The starting design is a 113-residue nanobody that sits against a largely helical face of the bacterial ribosome maturation factor RimP. Every structure and every effect on binding described here comes from computation, not experiment.

Target sequence: MSVEKIANLLRSMLDGTDLELLDLKVLGSKGRTMVYAILDHRLRPVGIGELTKISRRFEDLLDMDQDVPREYALNVTSPGIDHPLTHEWEYAKNVGRKLSVQLVTADDRGTSATSEDKQSPSQVGNPYKKGAGSIEQFETFDGELTEVREGELHFADGRTVPLQQVHEAKVKLPW

Starting design: DVQLVESGGGLVQPGGSLRLSCAASESISSKAEAAWYRQGPGEQRELVAVIITEDNTKYADSVKGRFTISRDNAKNMVYLLMSNLRPEDTAVYYCNRNVLTPWGQGTQVTVSS

This is the structural model for those sequences.
């Protein structure tokens, strides 16, 4: 059973809505198939009762597909607290919230990020035969997101961060 | 806020045919799937037919070869052509679109001699 085919089927059911399928996993467990789907709404939270109704609709579609095994289990959830933000709309949905942001920094100060073969011979421990490329380093900061605009994140402290520089970002809870 | 109105139901003899129609109050994406469900007396609502794309339709085993789902995107309409009807096809029929569209009132189909 193809994960890609199932994902496309489920996405067709979301077409014309603001719901997005963010992840789909298909695993074997104790002789039956387990399907895990993560979805979210571009503009608002998805409630637990709403997830239950959506799950039932997904089951109806899957049960009619002859390529889906007769015995499967489906779990439909929203992104958890640890879900990294990736799409610009995910950031836009979280304006006004504090984020924990991990930035990619490079030895050449990132000004040549478009170059394919940026070679900075920065070595630790003198590795003669190991890769001699730039060593990716990450810097982390916390900040309140105030605006998302044209591929850039704007924070209350005045910081502006291009999305391309973000390695990982998550909503930071107040506890 | 999209509303769906089903029509075309009625009383028909076994072996007869009916064409159900589903109108939407607003234009809906031509890529959005459309489906027909039915609910018999004392039964749970069951999926009967779905059209995912013009070339990708699926049917419940109980109606394969007898029912045909179709749509006309220019008119924003979805249809269910039911032929060779049987008493067990007696139900209220509901159309549905994307996962967020509320159920309409449905249209009653009764197959009785």
């Amino acid at each position: 059973m193809s994960v890609e085919k199932i994902a496309n089927l489920l996405r067709s059911m979301l077409d014309g809505t603001d719901l997005e399928l963010l992840d789909l996993k298909v695993l074997g467990s104790k002789g039956r198939t387990m399907v895990y789907a993560i979805l979210d709404h571009r503009l608002r939270p998805v409630g637990i009762g709403e997830l239950t109704k959506i799950s039932r609709r997904f089951e109806d579609l899957l049960d009619m597909d002859q390529d889906v095994p007769r015995e499967y289990a489906l779990n439909v959830t929203s992104p958890g607290i640890d879900h990294p933000l990736t799409h610009e709309w995910e950031y836009a949905k979280n304006v006004g919230r504090k984020l924990s942001v991990q930035l990619v920094t490079a030895d050449d100060r990132g000004t040549s990020a478009t170059s394919e073969d940026k070679q900075s011979p920065s070595q630790v421990g003198n590795p003669y035969k190991k890769g001699a490329g730039s060593i990716e380093q990450f810097e982390t900061f916390d900040g309140e997101l105030t605006e998302v605009r044209e591929g850039e994140l704007h924070f209350a402290d005045g910081r502006t961060v291009p999305l391309q520089q973000v390695h990982e970002a998550k909503v930071k809870l107040p506890w | 806020d999209v509303q769906l109105v089903e029509s075309g139901g009625g009383l028909v003899q076994p072996g007869g045919s009916l064409r159900l129609s589903c109108a939407a109050s607003e234009s809906i994406s031509s890529k959005a799937e459309a489906a027909w469900y039915r609910q018999g007396p004392g039964e749970q609502r069951e999926l009967v037919a779905v059209i995912i794309t013009e070339d990708n339709t699926k049917y419940a085993d109980s109606v394969k070869g007898r029912f045909t789902i179709s749509r006309d995107n220019a008119k924003n309409m979805v249809y269910l052509l039911m032929s060779n009807l049987r008493p067990e096809d007696t139900a209220v029929y509901y159309c549905n679109r994307n996962v967020l569209t509320p159920w309409g009132q449905g249209t009653q189909v009764t197959v009785s001699s």

Residues are numbered sequentially along each chain, not by an antibody scheme. In the binder's CDR3, Val99 rests on target Met13 and Ile54, Leu100 lies against target Thr17 and Leu19, and Asn96 hydrogen-bonds to target Arg57. Framework residues Tyr37 and Leu47 meet target Asp60, while Lys58 of CDR2 forms a salt bridge with target Asp65. Each mutant is compared with the parent sequence, the best design up to that point.

## Mutant 1: K31P, L100I

Binder Lys31 grazes target Asp15, and Leu100 contacts target Thr17 and Leu19. Against RimP, the K31P/L100I mutant is predicted to perform worse than the parent sequence and is dropped. It cannot be placed reliably on the target, so there are no contacts to explain the loss.

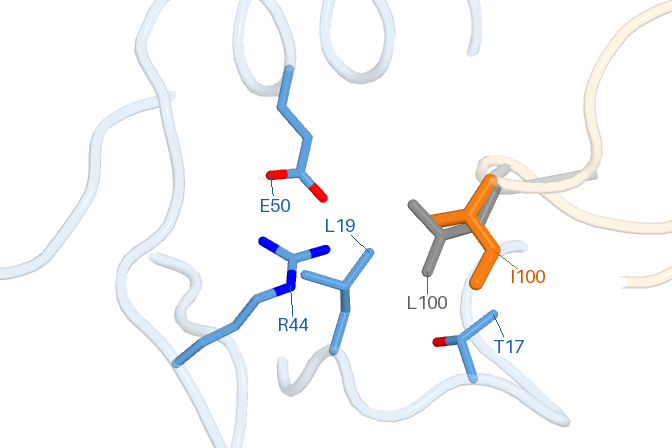
L100I beside target Thr17, Leu19 and Glu50, with the old side chain gray, the new one orange and target residues blue. Here and below, any dashes link polar atoms that lie close in one sampled model; the text goes by what most predictions agree on, which may be fewer bonds.

## Mutant 2: Y59I, N96Q

Binder Tyr59 brushes target Met64, and Asn96 bonds to target Arg57. The computed outcome of Y59I with N96Q is essentially no change, so the parent sequence stays. Gln96 keeps the hydrogen bond and Ile59 remains peripheral, which may explain the tolerance.

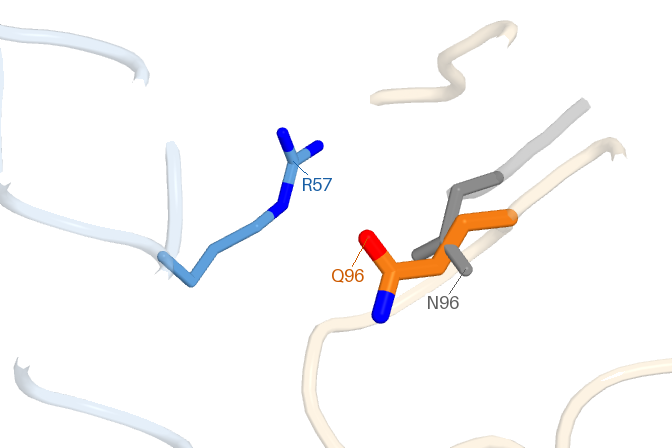
N96Q beside target Arg57.

## Mutant 3: E54G, T101G

Neither Glu54 nor Thr101 of the binder touches RimP consistently. In this model, E54G and T101G appear to leave the nanobody better at binding, and both are carried forward. The glycines make no lasting contacts either, but neighboring Thr53 gains a hydrogen bond to target Asp15, and Leu100 shifts from target Thr17 to Glu50. Added backbone freedom may let the loops settle more favorably.

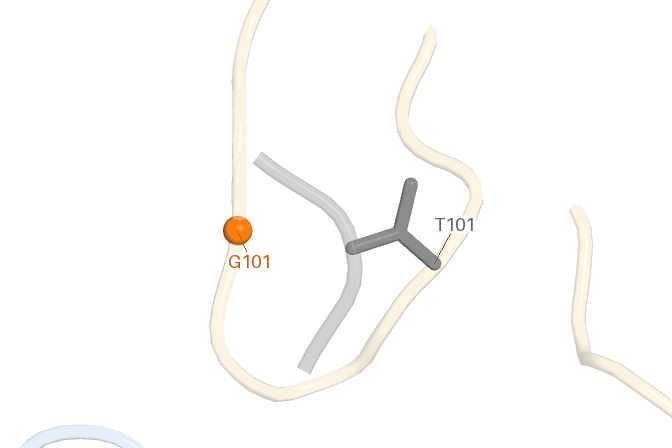
T101G, with no target residue near enough to draw.

## Mutant 4: N96Y, V99Y

Binder Asn96 bonds to target Arg57, while Val99 nestles among target Met13, Ile54 and Arg57. With N96Y and V99Y, predicted affinity falls, and the pair is dropped. Tyr96 trades its hydrogen bond for packing. Tyr99 reaches target Thr17, Leu19, Glu50 and Ile54, and binder Leu100 loses target Leu19 and Ile54, suggesting that the ring crowds out its neighbor.

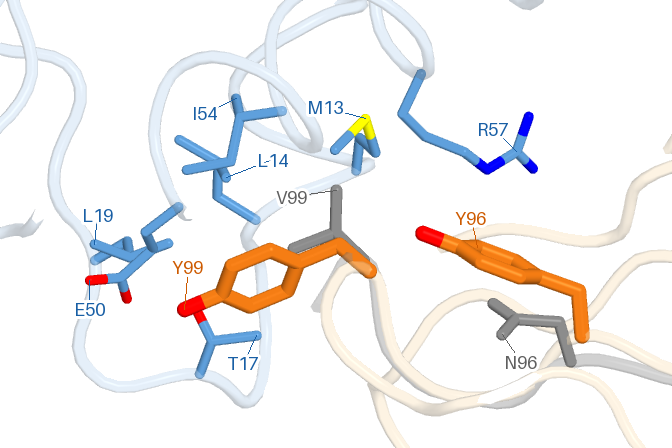
V99Y and N96Y among target Met13, Leu19, Ile54 and Arg57.

## Mutant 5: T53H, L100Y

Binder Thr53 hydrogen-bonds to target Asp15 and the Ser12 backbone; Leu100 contacts target Leu19, Glu50 and Ile54. The T53H/L100Y mutant is expected to perform worse than the parent sequence, which stands. His53 makes neither hydrogen bond, and Tyr100 loses target Glu50. Either change could be responsible.

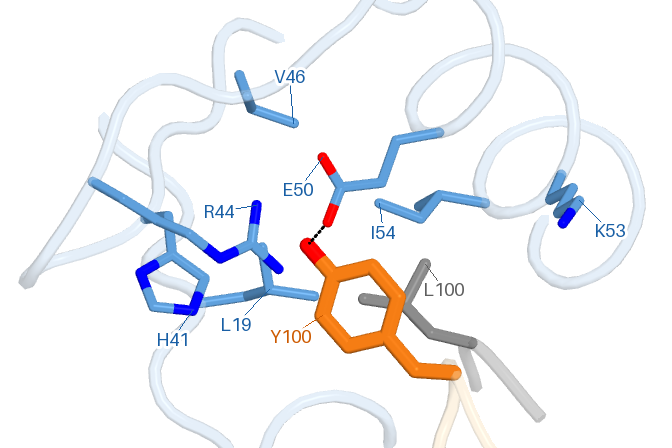
L100Y near target Leu19, Glu50, Lys53 and Ile54.

## Mutant 6: A35Y, T53V

A35Y enlarges a binder residue that skims target Arg57, and T53V alters the one bonded to target Ser12 and Asp15. The modelled outcome is a loss, and neither is kept. Tyr35 takes over target Met13 from binder Glu33, while Val53 disengages. Valine resembles threonine in shape, so the missing hydroxyl is a plausible cause, though the tyrosine's bulk may contribute.

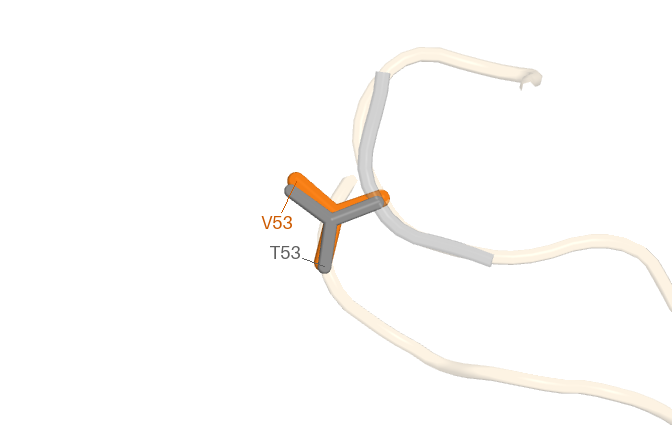
T53V, with the old binder laid onto the new pose and no target residue near enough to draw.

## Mutant 7: Y59G, L100F

Binder Tyr59 lies at the edge of target Met64, and Leu100 sits on target Leu19, Glu50 and Ile54. In this model, Y59G and L100F appear to weaken binding, so both are discarded. Phe100 keeps the leucine's partners, but binder Val99 loses target Met13 and its backbone hydrogen bond to target Arg57. The larger ring may displace the loop.

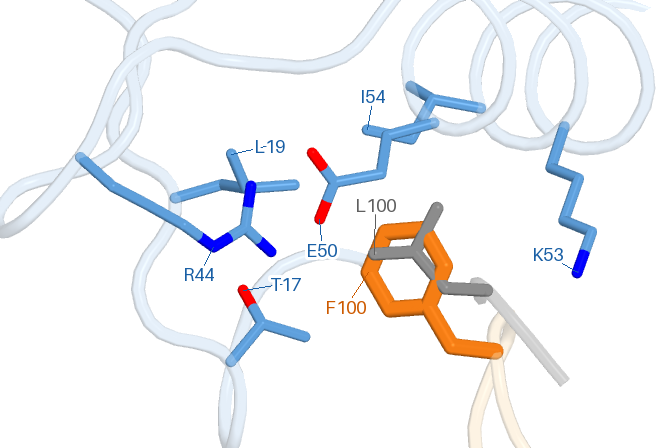
L100F near target Leu19, Glu50 and Ile54.

## Mutant 8: N96Y, N98M

Binder Asn96 and the backbone of Asn98 both hydrogen-bond to target Arg57. With N96Y and N98M, predicted affinity rises, and this mutant becomes the parent sequence. Tyr96 lies against the arginine, an arrangement that often suits aromatic rings. Met98 only grazes target Thr17, but binder Val99 gains target Leu14 and Leu100 gains target Lys53. Neither substitution can be credited alone, although V99Y now looks the likelier fault in mutant 4.

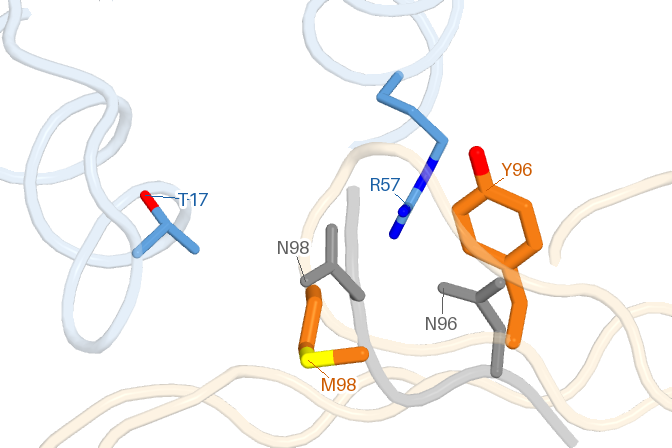
N96Y and N98M with target Thr17 and Arg57.

## Mutant 9: S29I, V99R

Binder Ser29 touches target Gly16, and Val99 fits among target Met13, Leu14, Leu19 and Ile54. The S29I/V99R mutant is predicted to perform far worse than the parent sequence and is rejected. No dependable pose emerges, but forcing a long, charged side chain into a hydrophobic patch is a likely cause.

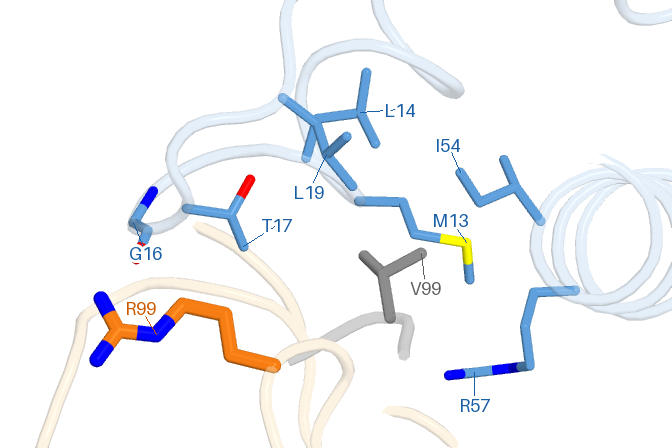
V99R laid onto the earlier design's pose, near target Met13, Leu14, Leu19 and Ile54.

## Mutant 10: I52T, T53L, K58F, V99F

Binder Ile52 touches target Ser12, Thr53 bonds to target Asp15, Lys58 pairs with target Asp65, and Val99 occupies the hydrophobic patch. The computed outcome of I52T, T53L, K58F and V99F is a large loss, and none is kept. The pose is too uncertain to assign blame, though lost polar contacts and bulk at position 99 are both plausible.

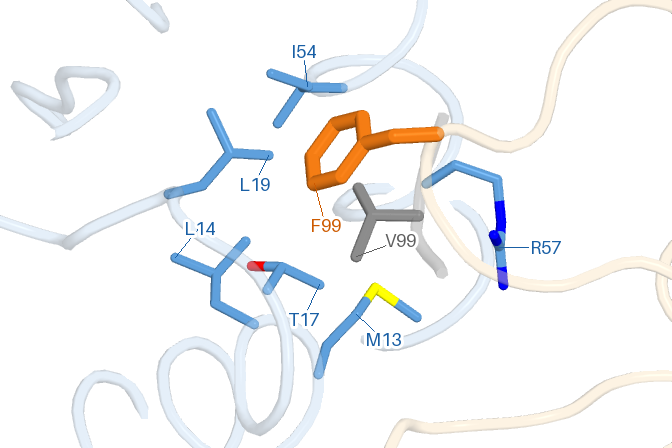
V99F laid onto the earlier design's pose, near target Met13, Leu14, Leu19 and Ile54.

## Mutant 11: A32N, V50S, T53N, L100H

Binder Ala32 and Val50 scarcely reach RimP, whereas Thr53 bonds to target Asp15 and Leu100 spans target Leu19, Glu50, Lys53 and Ile54. In this model, A32N, V50S, T53N and L100H leave the nanobody far worse at binding, so the parent sequence stays. Asn32 and Ser50 add hydrogen bonds and Asn53 still bonds to target Asp15, but His100 retains only target Glu50. The polar gains apparently cannot repay the lost hydrophobic packing.

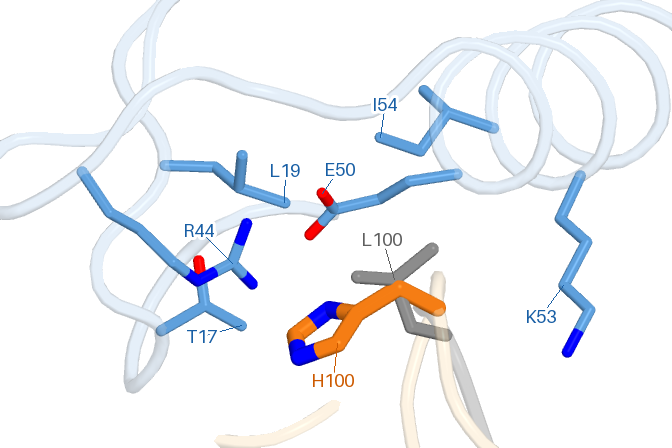
L100H near target Leu19, Glu50, Lys53 and Ile54.

## Mutant 12: A32L, E33Q

Binder Ala32 skims target Asp15 and Gly16; Glu33 contacts target Met13 and forms a salt bridge with target Arg57. With A32L and E33Q, predicted affinity holds about steady, and neither is adopted. Both new residues largely disengage, while binder Met98 picks up target Met13 and Arg57, perhaps offsetting the lost salt bridge.

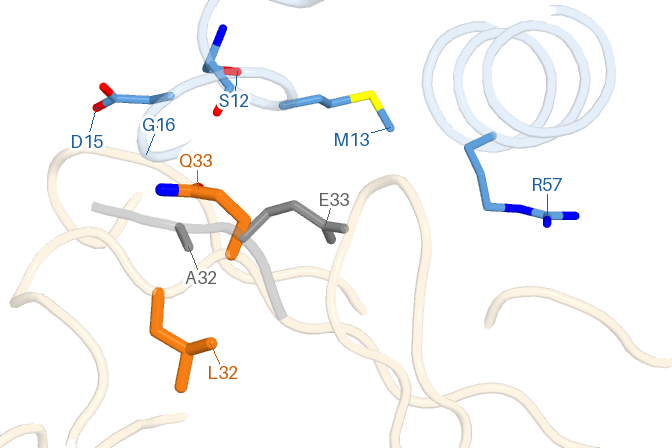
E33Q and A32L near target Ser12, Met13, Asp15 and Arg57.

## Mutant 13: K31N, A35Y

Binder Lys31 rests on target Asp15, and Ala35 just reaches target Arg57. The K31N/A35Y mutant is expected to perform worse than the parent sequence and is set aside. Asn31 makes only glancing contact, Tyr35 again meets target Met13, and binder Glu33 loses its salt bridge. As in mutant 6, the tyrosine may disturb its neighbors.

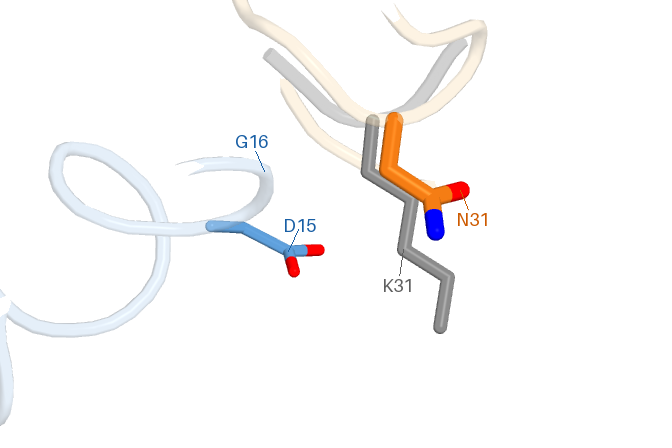
K31N beside target Asp15 and Gly16.

## Mutant 14: A32G, Y96S

Binder Ala32 borders target Asp15 and Gly16, and Tyr96 leans on target Arg57. The modelled outcome of A32G with Y96S is a loss, and both are dropped. Gly32 bonds to the target backbone and Ser96 to the arginine, but binder Tyr37 loses its hold on that arginine. Since Asn and Gln also hydrogen-bond from position 96, such a bond seems easy to make, yet perhaps less useful here than ring packing.

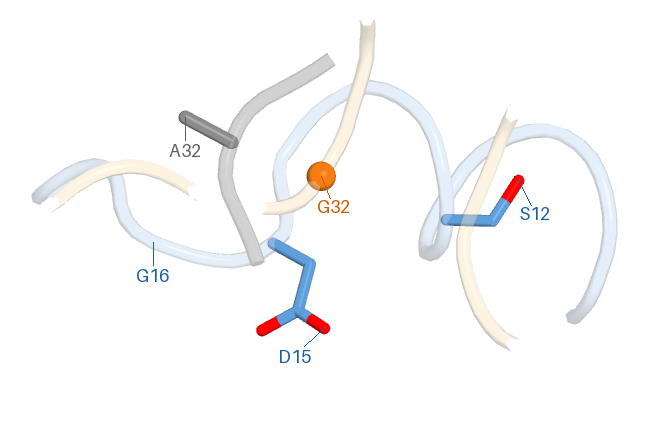
A32G near target Ser12, Asp15 and Gly16.

## Mutant 15: S29N, Y59W

Binder Ser29 contacts target Gly16, and Tyr59 brushes target Met64. In this model, S29N and Y59W appear to leave binding no better or worse, so the parent sequence remains. The contacts are unchanged, as might be expected at the rim of an interface.

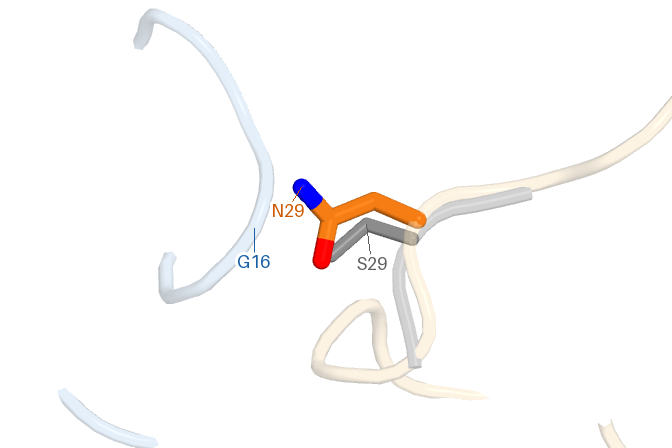
S29N beside target Gly16.

## Mutant 16: S29K, I52V, Y96W, L100N

Binder Ser29, Ile52 and Tyr96 touch target Gly16, Ser12 and Arg57, respectively; Leu100 covers target Leu19, Glu50, Lys53 and Ile54. With S29K, I52V, Y96W and L100N, predicted affinity falls sharply, and the mutant is rejected. Most contacts persist, and Asn100 even bonds to target Glu50, though it loses target Lys53 and binder Val99 loses target Leu14. Burying an amide against hydrophobic residues may be costly, but the contacts do not fully explain so large a drop.

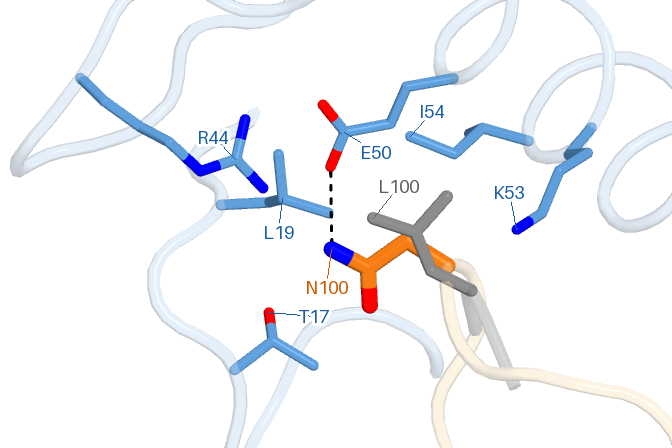
L100N near target Leu19, Glu50, Lys53 and Ile54.

## Mutant 17: A32H, E33T, I52T, K58H

Binder Ala32 grazes target Asp15 and Gly16, Ile52 touches target Ser12, and binder Glu33 and Lys58 form salt bridges with target Arg57 and Asp65. The A32H/E33T/I52T/K58H mutant is predicted to perform better than the parent sequence, and all four substitutions are kept. Both salt bridges disappear, but His32 and Thr33 hydrogen-bond to the target backbone at Gly16 and Ser12. Thr52 keeps its contact, His58 recedes, and binder Met98 gains target Met13 and Arg57. Together the new contacts probably outweigh the ion pairs.

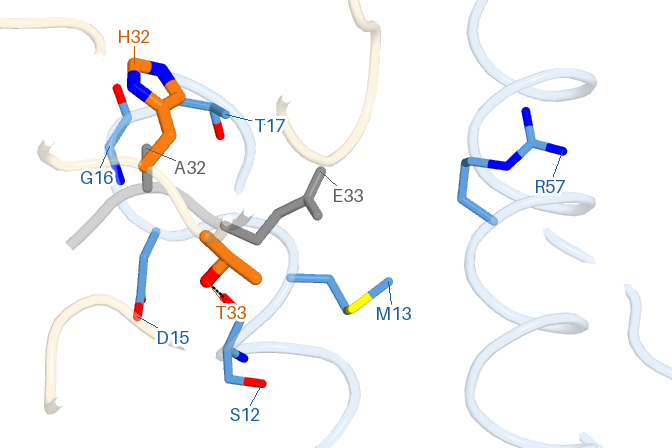
E33T and A32H near target Ser12, Met13, Gly16 and Arg57.

## The resulting design

Mutant 17 is the best design overall and is predicted to bind far better than the start, with moderate confidence in its modelled interface. It carries A32H, E33T, I52T, E54G, K58H, N96Y, N98M and T101G.

Final sequence: DVQLVESGGGLVQPGGSLRLSCAASESISSKHTAAWYRQGPGEQRELVAVITTGDNTHYADSVKGRFTISRDNAKNMVYLLMSNLRPEDTAVYYCYRMVLGPWGQGTQVTVSS

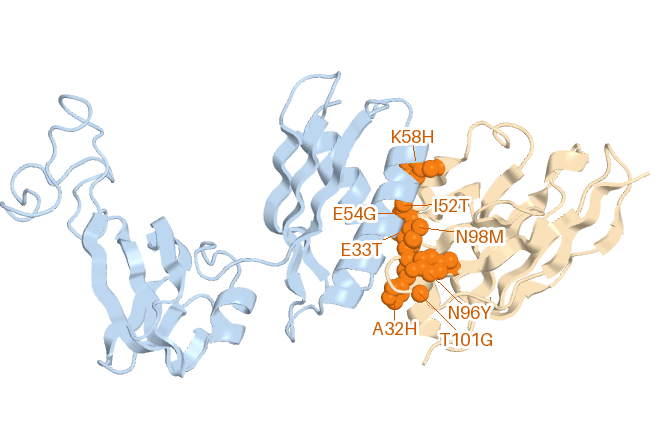
The final complex, with RimP pale blue, the binder pale orange and side chains that differ from the start as orange spheres.

Because substitutions always come in groups, preferences at single positions are inferences. The predictions favor compact aliphatic side chains, Val99 and Leu100, on the patch around target Leu14, Leu19 and Ile54. They favor surrounding target Arg57 with binder Tyr96, Met98 and Tyr37, while framework Leu47 covers target Asp60, Leu61 and Met64. Along target Ser12 to Gly16, they favor hydrogen-bonding partners in binder His32, Thr33 and Thr53. Glycines at binder positions 54 and 101 appear helpful as a pair, and the salt bridges seem replaceable.

The predictions argue against tyrosine at binder position 35, replacing Thr53, and, above all, putting aromatic, charged or polar side chains at positions 99 and 100.